Mutating a nanobody against a DUF2283 protein

The starting design is a nanobody that lies across acidic strands and loops of its target, a DUF2283 domain-containing protein from Methanobacteriaceae. All structures and binding outcomes here are computed, not measured.

Target: MTITNSIEWEYDINGDSMFINEMEPYEYKESIEITDDIILDLDVNNKVVALEILDVSEVFGIEKKYIEQYLESIEADIITTDKLISIKALFTFSLDDESVPKVLDETTENDMGLLIPKTHLTTPAYAK

Starting nanobody: QVQLVEYGGGSVQAGGYLRLSCVASGSVFNIDRMGWYRQAPGKERELVASILSSGRTKYADSVKGRFTISRDNAKNTVYLQMNSLKPEDTAVYYCAAFVRGYGRTEYWGQGTQVTVSS

In silico complex, binder last:
């Protein structure tokens, strides 16, 4: 069963970090560090409710001053098995009037055997 | 509410060292990430180093190998050991804490001046 959540995002230029969270209020439980730069937040029901990206300008190869202005959409799929947690995310930027995709595709061990529902995160059509 | 207080700033000669500390108080239960940022006159604030509650660290390239961040979770305190200081490290150093809940809330200290003279 796939849970689909509408998300909002904020880029912090001082920290070079992006926080992406479900628009509906949730009760935070814990975080999973997928990589040094990618962190997932789970709610009390083990639902994925947020995604944080650190070192964003280096991760995407885009200067900090352009990130907030030109990011158009985010789509992410989080898929788990008893052994692995995977994230595949697509960030679409409008650079020089061209649509430029940036893909994150990372996997880590599911050491605790968490039962995380298959989740799709997406920016709404009209949202930033 | 989280309050952050920085300690340990001051003036040193190039090649010297300083150790900064930052103590968090208040509603400290959900602090996940703490870090040090700096802002020199006329420049934007930049990350120096950050550390998660797990102990994982990140460093700005300009300070790698010279600065070390560490954390005492029992005391809600983060430290920055600054070695081999350069005049380019002169800035106001700010402590930050990031609290998770619905969304992410950030808190900042008042800053402490670090001055490195040649």
């Amino acid at each position: 069963m796939t849970i689909t959540n509408s998300i909002e995002w904020e880029y912090d230029i001082n920290g070079d970090s992006m926080f992406i969270n479900e628009m509906e209020p949730y009760e935070y439980k814990e975080s999973i560090e997928i990589t040094d730069d990618i962190i997932l937040d789970l709610d009390v029901n083990n639902k994925v409710v947020a995604l944080e990206i650190l070192d964003v300008s280096e991760v995407f190869g885009i200067e900090k001053k352009y990130i907030e202005q030109y990011l158009e959409s985010i789509e992410a799929d989080i898929i788990t098995t008893d052994k692995l947690i995977s994230i595949k995310a697509l960030f679409t930027f409008s650079l020089d009037d061209e649509s430029v995709p940036k893909v994150l595709d990372e996997t880590t061990e599911n050491d605790m055997g968490l039962l995380i529902p298959k989740t799709h995160l997406t920016t709404p059509a009209y949202a930033k | 509410q989280v309050q952050l207080v920085e300690y340990g700033g001051g003036s040193v000669q190039a090649g010297g060292y300083l150790r900064l500390s930052c103590v968090a108080s208040g509603s400290v239960f959900n602090i996940d990430r703490m870090g040090w940022y700096r802002q020199a006159p006329g420049k934007e604030r930049e990350l120096v180093a950050s550390i998660l509650s797990s102990g994982r660290t990140k460093y700005a390239d300009s300070v790698k190998g010279r600065f070390t961040i560490s954390r005492d979770n029992a005391k809600n305190t983060v430290y920055l050991q600054m070695n081999s200081l350069k005049p380019e490290d002169t800035a106001v150093y700010y402590c930050a804490a990031f609290v998770r809940g619905y969304g992410r809330t950030e808190y900042w200290g008042q800053g402490t001046q670090v001055t490195v003279s040649s």

Numbering is sequential along each chain, not an antibody scheme, and residues are the nanobody's unless marked as the target's. R33 in CDR1 pairs with target E52, while CDR2 meets target E33, D36, D37 and D55. CDR3 mixes salt bridges with packing against target F19, Y26 and Y28, and the framework rests on target N14 and G15. Each variant is built on and compared with the reference, the best design so far.

Y102V changes a CDR3 tyrosine that lies against target P25 and Y26 and hydrogen-bonds to the backbone of target M23. Relative to the reference, it is predicted to disfavor complex formation and is dropped. Valine only grazes target Y26, probably lacking the reach to cover this loop.

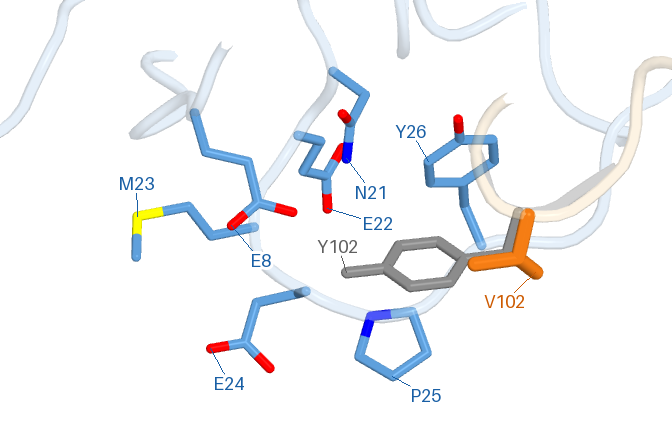
Y102V, with the old side chain gray, the new one orange and target residues including M23, P25 and Y26 blue. The close-ups each come from a single predicted structure, whose polar contacts are dashed; only those that persist from model to model count as bonds in the text.

R56Q replaces a CDR2 arginine that forms salt bridges with target E33 and D36 and bonds to the backbone of target T35. The modelled hold stays about as it was, and so the reference stands. Glutamine hydrogen-bonds to target D36, and the lost salt bridges seem to have offered little net benefit.

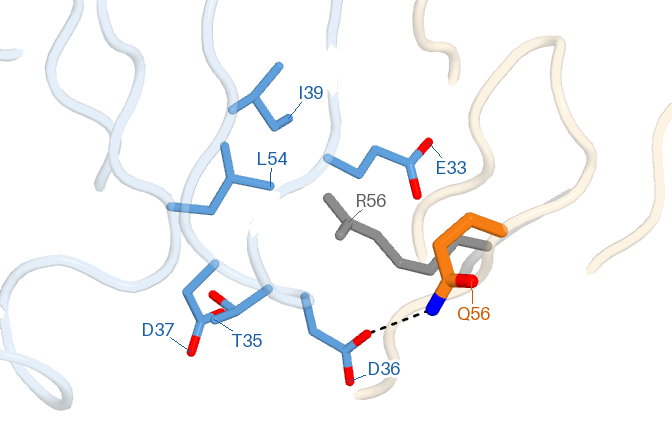
R56Q beside target E33, T35 and D36.

R104I alters a CDR3 arginine that touches target F19, hydrogen-bonds to target S17 and pairs with target E52. In the model it looks like an upgrade, and it becomes the reference. Isoleucine keeps only the contact with target F19, while G101 gains a backbone hydrogen bond to target Y26 and L52 meets target I39. A compact hydrophobic group may suit the aromatic ring better than a charge that must shed water.

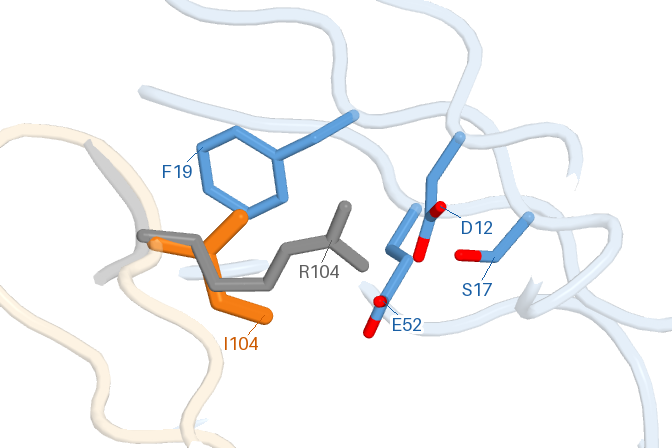
R104I beside target S17, F19 and E52.

I104F swaps that isoleucine, resting on target F19, for an aromatic ring. It is predicted to be strongly unfavorable to binding, so I104 stays. Phenylalanine still meets target F19, but G101 loses its bond to target Y26. The larger ring may push the loop out of position.

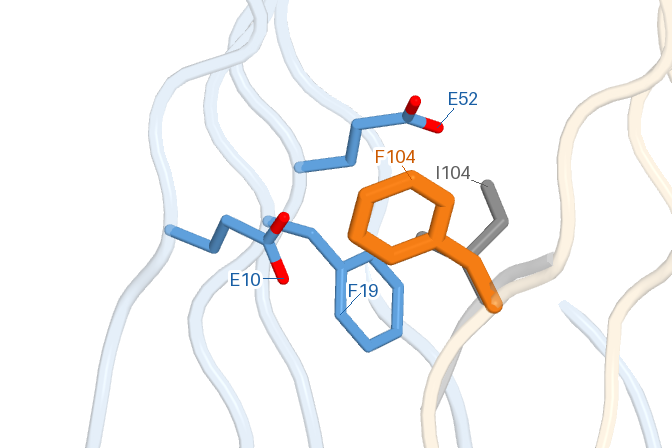
I104F beside target E10, F19 and E52.

R33H and G101A come together. R33 pairs with target E52 and leans on target L54, while the G101 backbone bonds to target Y26. Incorporating both is expected to reduce affinity, and neither is kept. Histidine retains the packing without the salt bridge, and alanine loses the backbone bond. Either loss could be responsible.

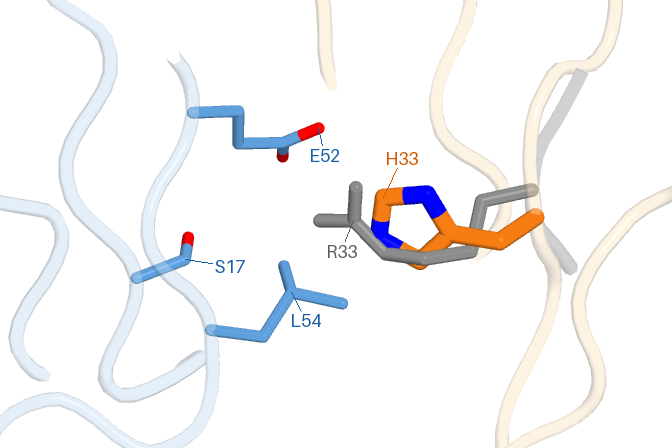
R33H beside target S17, E52 and L54.

R56S shortens the arginine that reaches target E33, T35 and D36. The mutation boosts predicted affinity and joins the reference. Serine hardly reaches the two acids, and the framework trades packing on target N14 for a backbone hydrogen bond from L47. Since glutamine made no clear difference, small size may matter more than removing the charge, perhaps letting the nanobody settle differently.

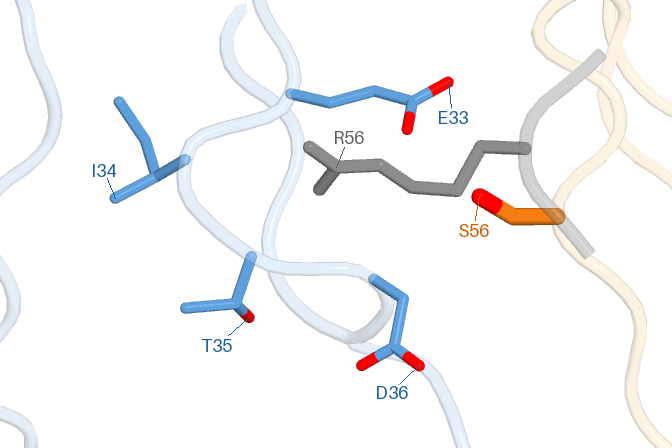
R56S beside target E33, T35 and D36.

Y102I replaces the tyrosine that now spans target M23 through Y26. It is predicted to disfavor complex formation, and Y102 remains. Isoleucine contacts only target P25 and cannot bond to the backbone of target M23. As with valine, a branched aliphatic group seems a poor substitute for a long ring with a hydroxyl tip.

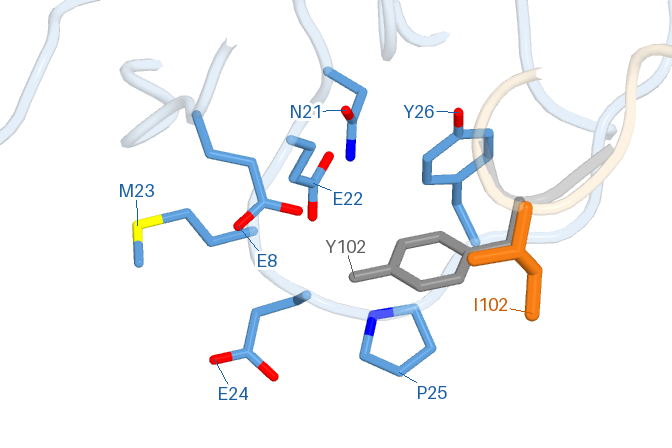
Y102I beside target M23, E24, P25 and Y26.

S56R and K58Y change two CDR2 residues: a serine with little contact, and a lysine that lies on target L54 and pairs with target D37 and D55. The modelled hold becomes much looser, and both are discarded. Arginine forms salt bridges with target D36 and D37, while tyrosine keeps some packing and bonds to the backbone of target D36. Losing the lysine's charge plausibly adds to the cost of undoing R56S, though K58Y is not tested alone.

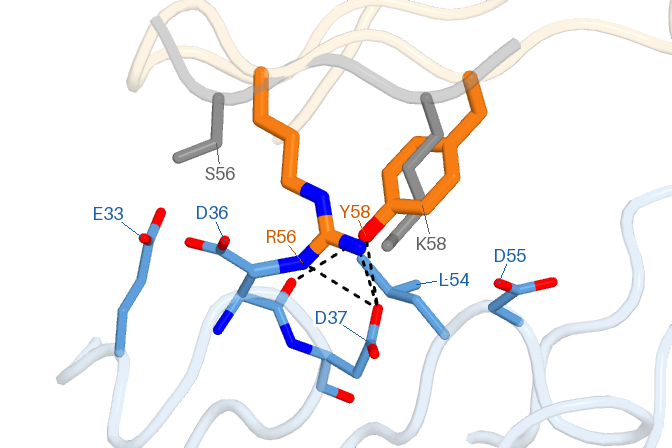
S56R and K58Y beside target D36, D37, L54 and D55.

I104R returns the isoleucine on target F19 to the original arginine. Computationally it looks like a downgrade, so isoleucine is retained. The polar contacts with target S17 and E52 come back, but the backbone bonds from G101 and L47 disappear. Extra side-chain bonds apparently do not make up for a poorer fit elsewhere.

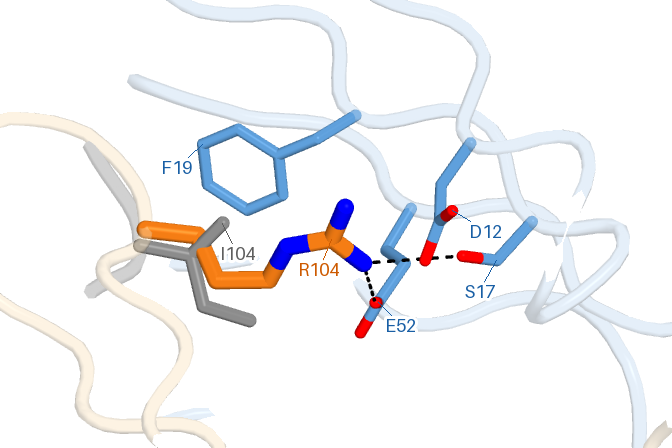
I104R beside target S17, F19 and E52.

G103D adds an acidic side chain to a CDR3 glycine whose backbone bonds to target Y26. The prediction is highly unfavorable to binding, and glycine stays. Aspartate merely brushes target F19, and positions 101 and 103 both lose their bonds to target Y26. Likely causes are a distorted loop and added negative charge against an acidic target.

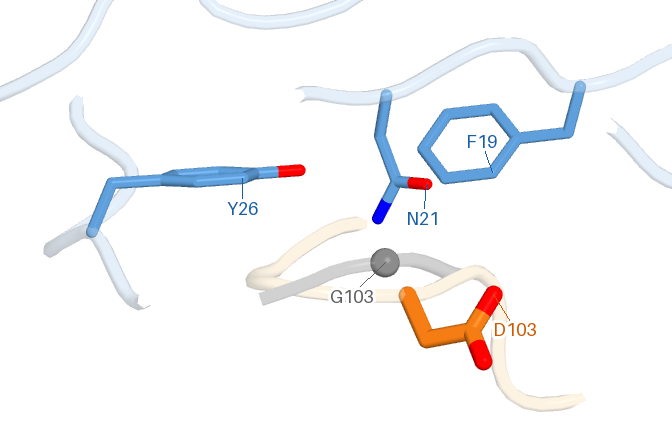
G103D beside target F19, N21 and Y26.

S53H and T57A alter CDR2 residues with no lasting target contact. Incorporating them is expected to boost affinity, and both carry forward. Histidine only skims target E33 and alanine makes no steady contact, so the contacts do not explain the gain.

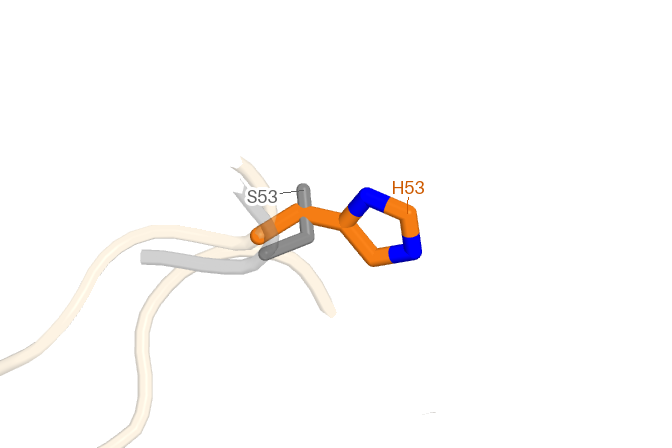
S53H, with no target residue close enough to be drawn.

D32N and E106T remove two acids that sit near like charges, D32 in CDR1 by target E33 and E106 in CDR3 by target D12. The pair raises predicted affinity and enters the reference. Asparagine hydrogen-bonds to target E33, as do the backbones of H53 and S54, while threonine has no regular partner. Relief of repulsion is a likely reason, although neither mutation can be credited separately.

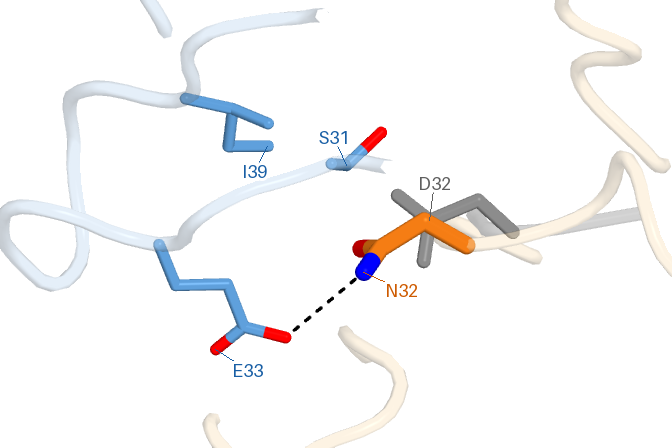
D32N beside target S31, E33 and I39.

G103L puts a hydrophobic side chain on the glycine that bonds to target Y26. In the model it disfavors complex formation, and it is set aside. Leucine keeps the backbone bond and touches target N21, but N32 loses its bond to target E33 and Y102 its packing on target M23. Taken with the aspartate result, this suggests the loop benefits from glycine's small size or flexibility.

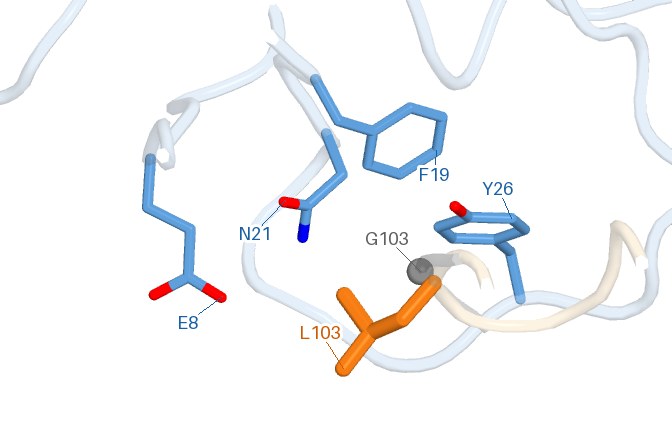
G103L beside target F19, N21 and Y26.

N32H and I104F replace the asparagine bonded to target E33 and the isoleucine against target F19. They leave the predicted hold looser, and the reference is unchanged. Histidine preserves the bond and adds packing on target S31 and E33, and phenylalanine stays on target F19, but H53 and R100 each lose a hydrogen bond. I104F is the likelier cause given its earlier result, leaving the effect of N32H uncertain.

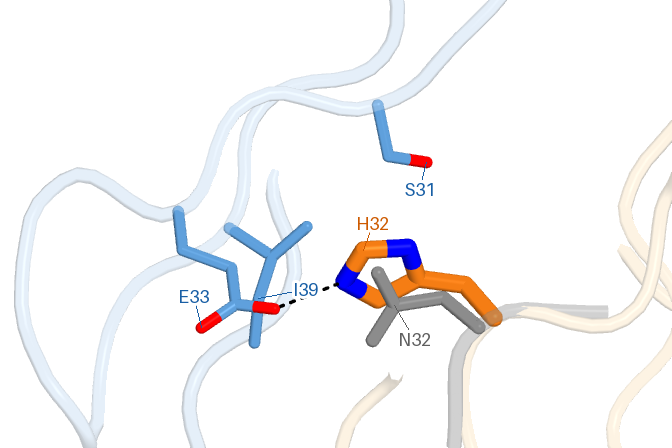
N32H beside target S31, E33 and I39.

R100H changes a CDR3 arginine that rests on target Y28, bonds to target S31 and forms salt bridges with target D41 and E52. It seems about inconsequential for predicted binding, so R100 stays. Histidine hydrogen-bonds to the same three polar residues and sits against target F19 and Y28, which may compensate for the salt bridges.

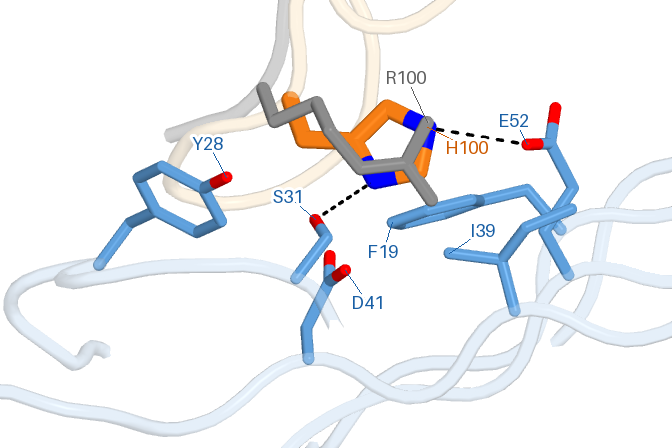
R100H beside target Y28, S31, D41 and E52.

N30L and R100K alter two residues touching target Y28: a CDR1 asparagine and the arginine paired with target D41 and E52. Together they severely compromise predicted affinity and are not adopted. Leucine scarcely reaches target Y28, lysine pairs with target E33 instead, and the nanobody shifts, with R33 losing its salt bridge to target E52. Lysine may be unable to span several partners as arginine and histidine do, but N30L could also contribute.

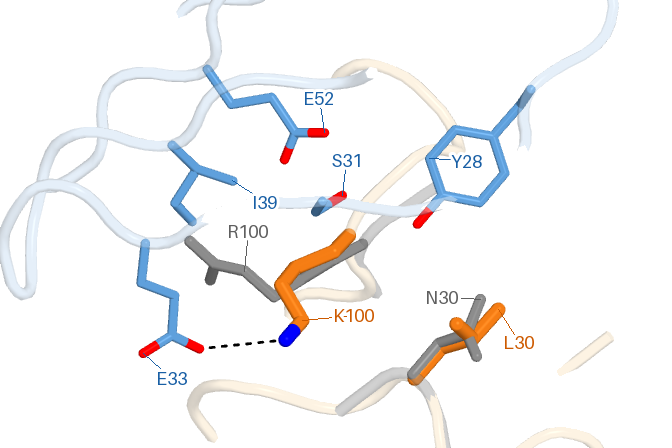
N30L and R100K beside target Y28, E33 and E52, with the old binder laid onto the new pose.

The best design carries D32N, S53H, R56S, T57A, R104I and E106T. It is predicted to bind far better than the start, with a confidently modelled interface.

Final nanobody: QVQLVEYGGGSVQAGGYLRLSCVASGSVFNINRMGWYRQAPGKERELVASILHSGSAKYADSVKGRFTISRDNAKNTVYLQMNSLKPEDTAVYYCAAFVRGYGITTYWGQGTQVTVSS

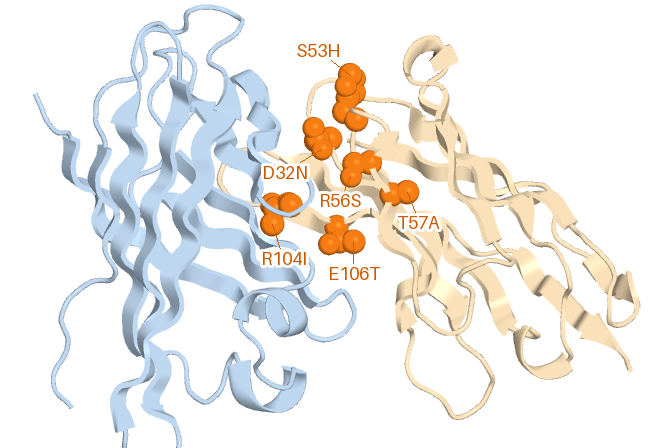
The final complex, with the target pale blue, the binder pale orange and side chains that differ from the start as orange spheres.

Against this target, the predictions favor a CDR3 that fits closely around the aromatic residues. That means glycines at 101 and 103 bonding through their backbones to target Y26, tyrosine at 102 along target M23 to Y26, and a compact hydrophobe such as isoleucine at 104 on target F19. They disfavor valine or isoleucine at 102, aspartate or leucine at 103, and arginine or phenylalanine at 104.

On the acidic surface, they favor selective use of positive charge. R33 by target E52 and K58 by target D37 and D55 look worth keeping, though the evidence comes from paired mutations. Position 100 accepts arginine or histidine, both of which engage target S31, D41 and E52, while position 56 does better with a small serine than with a salt-bridging arginine. The predictions also favor neutral polar residues at 32 and 106, taken together, over acids that face the target's own.